# Reshaping a minibinder for the ribosomal silencing factor RsfS

Our target is the ribosomal silencing factor RsfS from Cyanophyceae.

Target sequence: MILNPNSPTPLQPPPTQPTAQPSSRELALTIAHTADDRKGGNILVLQVGDISYLTDFFIVVTGFSKTQVRAIAQAIVAATTEQFNRPPLRTEGMEDSSWVLLDYGDAIVHVLLPREREFYNLEAFWGHAEIIDFQAET

Starting minibinder: SVEEANENFVEHVEKKLEKIRELLEIIKTGSGEEALEAAERIQEKLRFIETLTEIHIAQLKEELEKQ

The two are predicted to dock like this:
Amino acid sequence: MILNPNSPTPLQPPPTQPTAQPSSRELALTIAHTADDRKGGNILVLQVGDISYLTDFFIVVTGFSKTQVRAIAQAIVAATTEQFNRPPLRTEGMEDSSWVLLDYGDAIVHVLLPREREFYNLEAFWGHAEIIDFQAET
Amino acid sequence: SVEEANENFVEHVEKKLEKIRELLEIIKTGSGEEALEAAERIQEKLRFIETLTEIHIAQLKEELEKQ
């Protein structure tokens, strides 16, 4: 029987009870604060769960160069991984860095150049979404 | 305008579709590991397209209300 070397081998005990996962709001606020610490511009946090099939929060950040867009996106990933053990489920656009999407499931982050943001009227989302004042919440 | 919003949407989606076509060739010709990686890259691009489409619909509704 070949299974015995693989079967009841004791594994490391599970880690101590993990810290409770952040609420989607806590995740969105951490993302926004991280982008702000990295000097992202025009940061918006939109609560969209009542109007979007895709997610509960949109976070939109302007980076003023491709280098800054990538740096902001990387800082967000590091912060959510370090603080919550929540890397994004999917990432798109990092190679070109003109428009990066980070998909957390319950939050979607857009980090984009001013020229990309100029073409999108994100006020259409604002008109139907609650805007979270992330700087008033600690 | 509606026309401007549509042109921008099409440009971004077409860029992603072009990359997806390239990735489909990798799936057809690559190793199992290469095909898995390519499929994951396609999934990322499809998520971008899906998200952009929702934004575009909202943008179109706003533009049409201005008329």
């Amino acid at each position: 029987m070949i299974l015995n070397p693989n079967s009841p081998t004791p594994l490391q005990p599970p880690p101590t009870q993990p810290t409770a996962q952040p609420s989607s709001r806590e995740l969105a606020l951490t993302i926004a604060h991280t982008a702000d610490d990295r000097k992202g511009g025009n940061i918006l946090v939109l609560q969209v769960g009542d109007i979007s099939y895709l997610t509960d929060f949109f976070i939109v950040v302007t980076g003023f160069s491709k280098t800054q867009v990538r740096a902001i996106a990387q800082a967000i990933v590091a912060a959510t991984t370090e603080q919550f053990n929540r890397p994004p489920l999917r990432t798109e656009g990092m190679e070109d860095s003109s428009w990066v999407l980070l998909d957390y499931g319950d939050a979607i982050v857009h980090v984009l150049l001013p020229r990309e943001r100029e073409f999108y009227n994100l006020e259409a989302f604002w008109g139907h979404a609650e805007i979270i004042d992330f700087q008033a919440e600690t | 305008s509606v026309e401007e919003a549509n042109e921008n949407f099409v440009e971004h989606v077409e860029k992603k579709l072009e990359k997806i076509r390239e990735l489909l060739e990798i799936i057809k010709t690559g190793s199992g590991e290469e095909a898995l990686e390519a499929a994951e890259r396609i999934q990322e691009k499809l998520r971008f397209i899906e998200t952009l489409t929702e934004i575009h619909i909202a943008q179109l509704k706003e533009e049409l209300e201005k008329q």

The structures and outcomes we discuss are computed rather than measured, and real binding may differ.

## Round 1: R47N and T51I

We begin with R47N and T51I, and the variant underperforms the starting design in silico. Both mutations sit on the binder's second helix. Arg47 forms a salt bridge with target Asp103 and a hydrogen bond to the backbone of target Leu54. Neutral Asn47 offers only hydrogen bonds, to target Arg90 and Asp103. At binder position 51, isoleucine exchanges threonine's contact with target Phe58 for one with Ile108. Either the lost charge or the added bulk could be responsible. The starting design remains our parent, the best design so far.

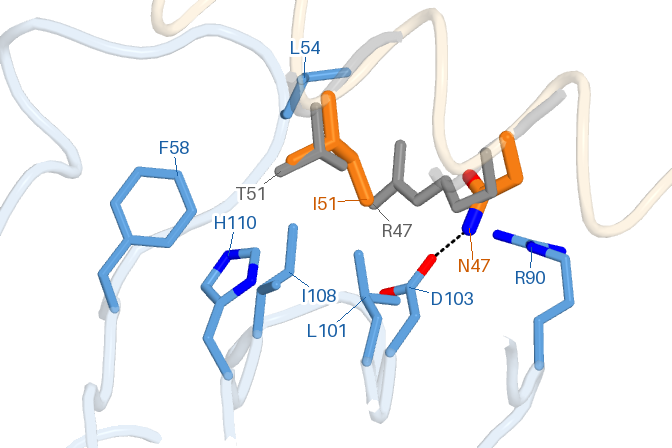
T51I and R47N near target Leu54, Arg90, Asp103 and Ile108, with old side chains in gray, new ones in orange and target residues in blue. Here and below, any dashes link polar atoms that lie close in one sampled model; the text counts only contacts that most of the models share.

## Round 2: N8Q and R47L

With N8Q and R47L, the design is less likely to bind, by the model. On the binder's first helix, Gln8 still touches target Phe119 but lacks asparagine's hydrogen bond to Tyr120. Binder Leu47 lies against target Leu101 and Asp103, and a hydrocarbon cannot answer that aspartate's charge. The missing salt bridge is a plausible cause, though we cannot separate the mutations. We keep the parent.

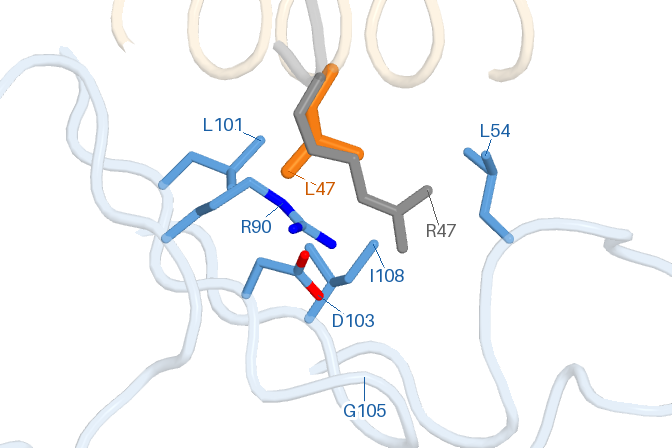
R47L beside target Leu54, Leu101 and Asp103.

## Round 3: E44D and T51S

Next come E44D and T51S, which together outperform the parent in silico. Each side chain loses a carbon. Binder Asp44 gives up glutamate's contacts with target Arg90 and Thr91, while staying near the like-charged Glu92. Binder Ser51 trades threonine's contacts with target Leu54, Phe58 and Leu101 for a hydrogen bond to His110. A small hydroxyl may suit this spot, but the credit belongs to the pair. Both mutations go forward.

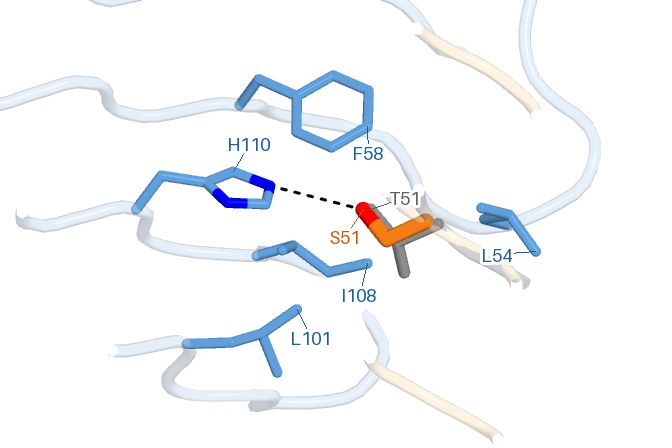
T51S among target Leu54, Phe58, Leu101 and His110.

## Round 4: Q43Y

Q43Y, on its own, makes the design more likely to bind, by the model. Like the glutamine before it, binder Tyr43 rests against target Arg90, but an aromatic ring gives arginine's flat, charged end a broader partner. Notice the neighbors, too: binder Glu40 and Asp44 now form salt bridges with that arginine, while binder Arg47 is no longer close to it. The tyrosine may help organize this charged patch, and it joins the parent.

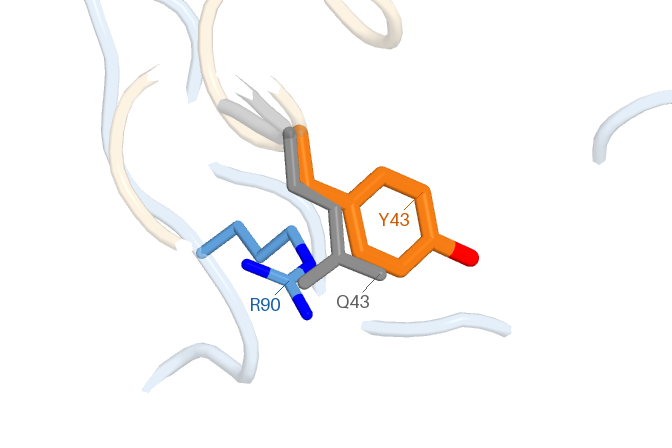
Q43Y next to target Arg90.

## Round 5: R47V and E54D

The pair R47V and E54D underperforms by a wide margin in silico. Binder Val47 touches target Asp103 but cannot form the salt bridge. Binder Glu54 reaches along a target loop, touching Ser52 and Leu54 and hydrogen bonding to Ser52 and the Tyr53 backbone. The shorter aspartate keeps only the bond to Ser52. Lost charge and lost reach may both matter, and we take neither mutation.

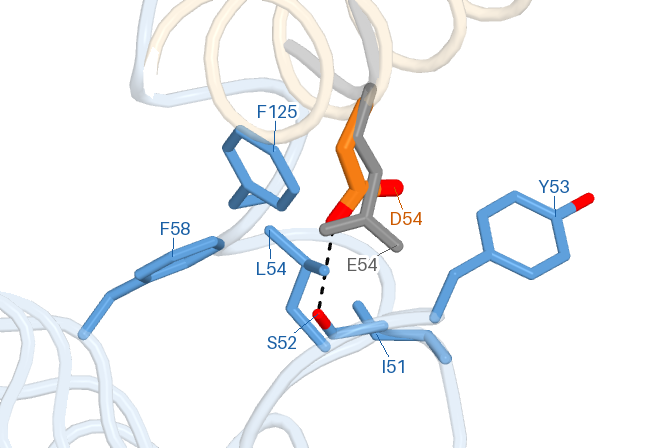
E54D beside target Ser52, Tyr53, Leu54 and Phe125.

## Round 6: I55V

Now consider I55V, which is less likely to bind than the parent, by the model. Binder Ile55 sits among target His110, Tyr120 and Phe125. Valine keeps the latter two and picks up Trp126, but loses His110. A smaller side chain probably fills this largely aromatic pocket less well. The parent keeps its isoleucine.

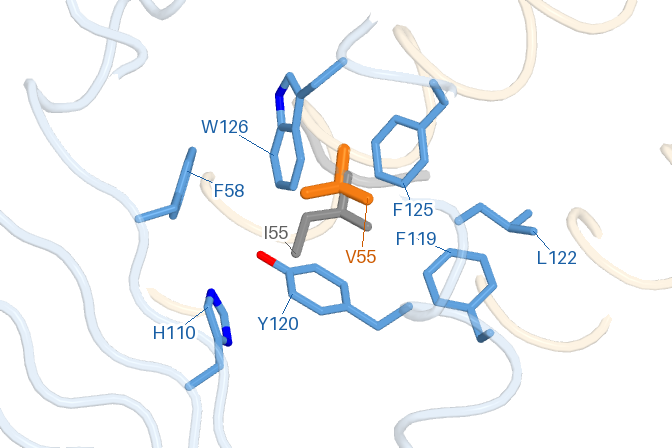
I55V among target His110, Tyr120, Phe125 and Trp126.

## Round 7: F48Y and E54P

When we combine F48Y and E54P, the variant heavily underperforms in silico. Binder Phe48 lies against target Glu92, Trp99 and Leu101. Tyrosine replaces the packing against Trp99 with a hydrogen bond to its backbone. Binder Pro54 loses glutamate's hold on the target loop, touching only Phe125, and proline also tends to distort a helix. Either could be costly, and the parent stands.

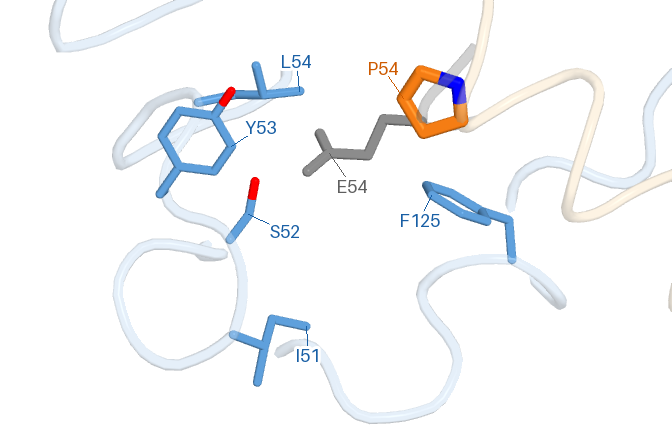
E54P near target Ser52, Tyr53, Leu54 and Phe125.

## Round 8: S51L

S51L leaves the design far less likely to bind, by the model. Binder Ser51 donates or accepts a hydrogen bond at target His110, and leucine can do neither. The model cannot place this variant reliably, so we have no new contacts to read. Taken with the earlier isoleucine and threonine, the result suggests a site with little room. Serine stays.

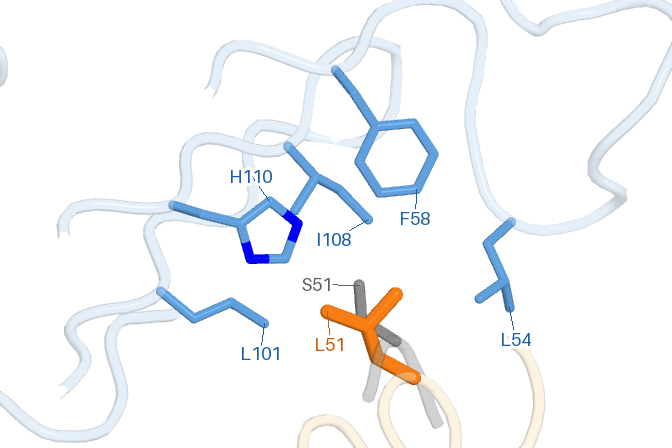
S51L near target Phe58, Leu101, Ile108 and His110.

## Round 9: D44W and E54I

In silico, D44W with E54I underperforms badly. Two binder acids become hydrophobic, giving up Asp44's salt bridge with target Arg90 and Glu54's hydrogen bonds to the target loop. The predicted arrangement is too uncertain to show where the replacements go. Losing those polar contacts is a reasonable explanation, and we discard both mutations.

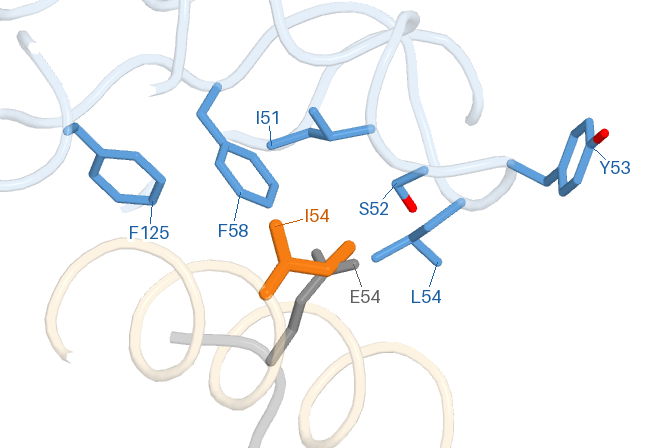
E54I near target Ser52, Tyr53 and Leu54.

## Round 10: F48Y and L52I

With F48Y and L52I, we get a design much less likely to bind, by the model. Binder Tyr48 again bonds to the backbone of target Trp99 in place of packing against it. Binder Ile52 keeps leucine's contact with Trp99 but loses target Tyr120. Tyrosine has now appeared in two large setbacks, so we may suspect its hydroxyl, although it has never been tested alone. The parent is unchanged.

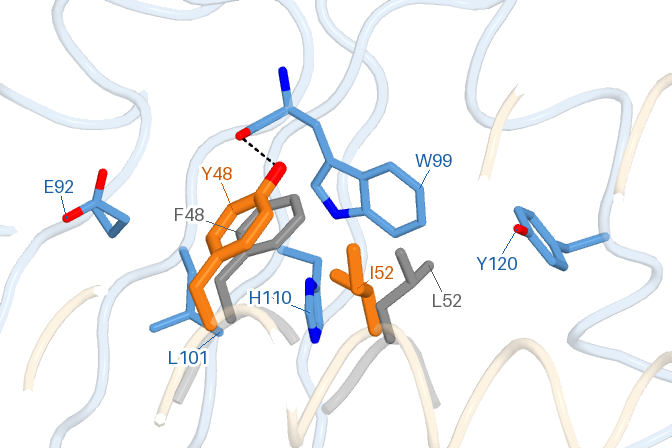
F48Y and L52I near target Glu92, Trp99, Leu101 and Tyr120.

## Round 11: L52G and Q59M

L52G and Q59M together outperform the parent in silico. Binder Leu52 leans on target Trp99 and Tyr120, whereas glycine only grazes Trp99 and His110. At binder position 59, glutamine's hydrogen bond to the backbone of target Phe119 disappears, and methionine settles against Tyr120 and Phe125. A flexible, nonpolar chain suits such rings. The contacts do not tell us whether glycine helps or is merely tolerated. We carry both forward.

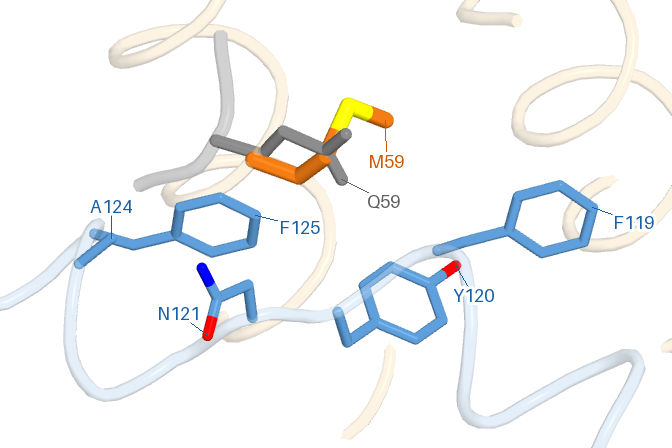
Q59M among target Phe119, Tyr120, Asn121 and Phe125.

## Round 12: N8Q and I55F

Add N8Q and I55F, and the design becomes more likely to bind, by the model. Binder Gln8 keeps asparagine's contacts with target Glu116 and Phe119 and adds a hydrogen bond to the Arg115 backbone. In this parent, Ile55 touches target His110, Tyr120 and Leu122. Phenylalanine retains those and reaches Phe58, Val60 and Trp126 as well. A fuller pocket would fit what valine showed us, but glutamine may contribute here too, despite its part in the round 2 setback. This is our new parent.

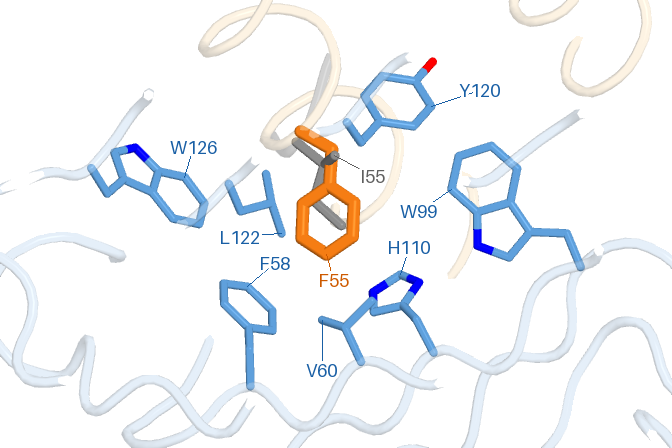
I55F among target Phe58, Val60, His110, Tyr120, Leu122 and Trp126.

## Round 13: E62I

E62I underperforms the parent in silico. Near the end of the binder's second helix, Glu62 touches target Phe125, and isoleucine adds Ala124. Yet binder Met59 loses target Phe125, and binder Ala58 loses target Trp126. The local gain may come at the neighbors' expense, so we keep glutamate.

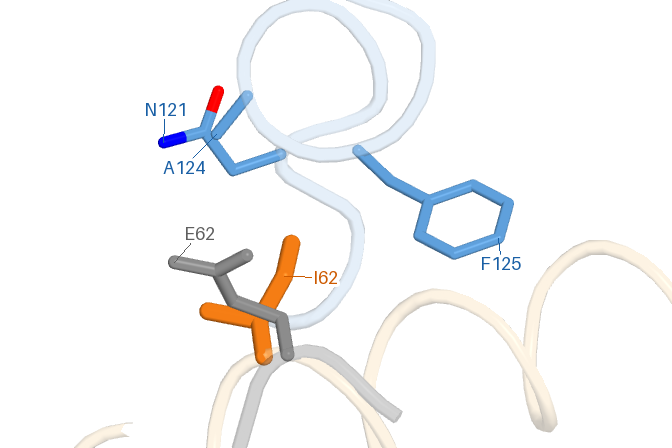
E62I beside target Ala124 and Phe125.

## Round 14: F55Y

With F55Y, the design is far less likely to bind, by the model. Binder Tyr55 keeps phenylalanine's contacts except for target Trp126, and its hydroxyl gains no hydrogen bond to the target. That modest change in contacts hardly explains so large a drop. We can infer a penalty for burying a polar group near target Phe58, Val60 and Leu122. Phenylalanine remains.

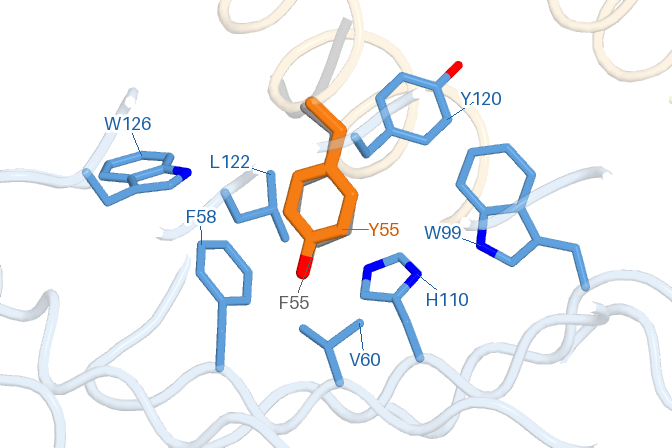
F55Y among target Phe58, Val60, Leu122 and Trp126.

## Round 15: D44M and R47L

The combination of D44M and R47L sharply underperforms in silico. In the parent, binder Asp44 pairs with target Arg90, and binder Arg47 pairs with target Asp103. Methionine and leucine erase both charges, and the model finds no dependable way to seat the binder. This suggests that the complementary charges matter, without telling us which matters more. We retain both.

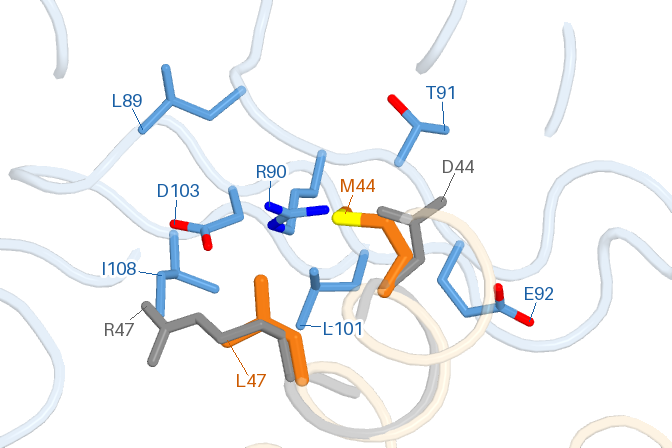
D44M and R47L near target Arg90, Glu92 and Asp103, with the variant laid onto the parent's pose.

## Round 16: A58N

By the model, A58N is less likely to bind. Binder Ala58 nestles against target Phe125 and Trp126, while asparagine keeps only Phe125. A larger, polar side chain seems a poor match for these rings, and alanine stays in place.

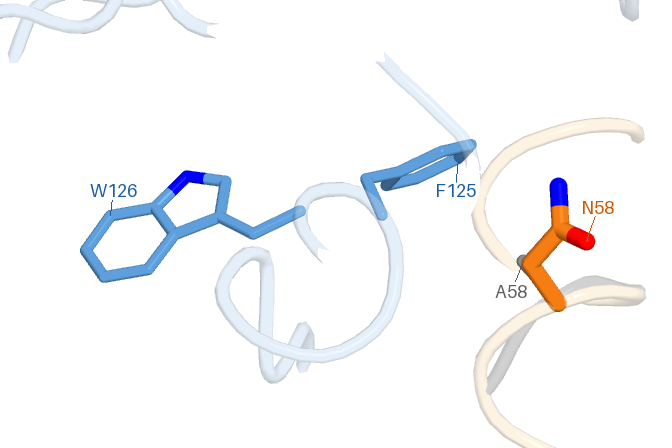
A58N beside target Phe125 and Trp126.

## Round 17: F48L

F48L underperforms the parent by a long way in silico. Binder Leu48 keeps phenylalanine's contacts with target Glu92 and Trp99 and even adds Leu101, so the local contacts do not explain the drop. Farther away, binder Gln8 and His12 lose their contacts with target Glu116. Perhaps the flat phenyl ring helps position both helices. We keep Phe48.

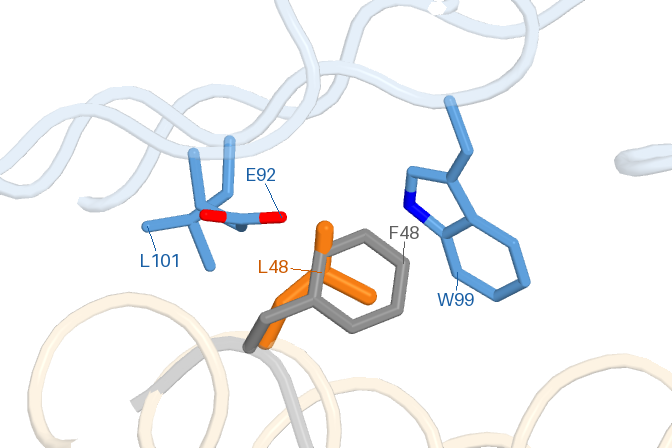
F48L near target Glu92, Trp99 and Leu101.

## What this target wants from a binder

Our best design is the parent from round 12, carrying N8Q, Q43Y, E44D, T51S, L52G, I55F and Q59M. It far outperforms the starting design in silico, and the model is confident about its interface.

Final sequence: SVEEANEQFVEHVEKKLEKIRELLEIIKTGSGEEALEAAERIYDKLRFIESGTEFHIAMLKEELEKQ

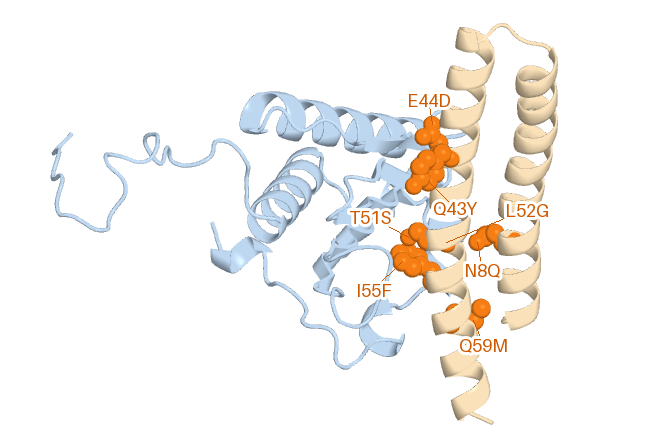
The final complex, with the target in pale blue, the binder in pale orange and side chains that differ from the start as orange spheres.

The binder's second helix carries most of the interface. At its center, the predictions favor phenylalanine at 48, against target Trp99, and at 55, in the pocket lined by target Phe58, Val60, Tyr120 and Trp126. Between them, they favor a small serine at 51, bonded to target His110. Beside target Phe125, they favor alanine at 58 and glutamate at 62. Met59 and Gly52 are favored as a pair.

Around this core, the predictions favor complementary polar groups: binder Tyr43, Glu40 and Asp44 at target Arg90, binder Arg47 at target Asp103, and binder Glu54 along the target's Ser52 loop. The evidence for 44, 47 and 54 comes only from paired mutations. From the first helix, Gln8, His12 and Lys16 add polar contacts with the target's Arg115 backbone, Glu116 and Glu92, respectively.

What should we avoid? The predictions disfavor bulk at binder position 51, a smaller side chain or an added hydroxyl at 48 or 55, and hydrophobic replacements for the charged residues at 44, 47, 54 and 62.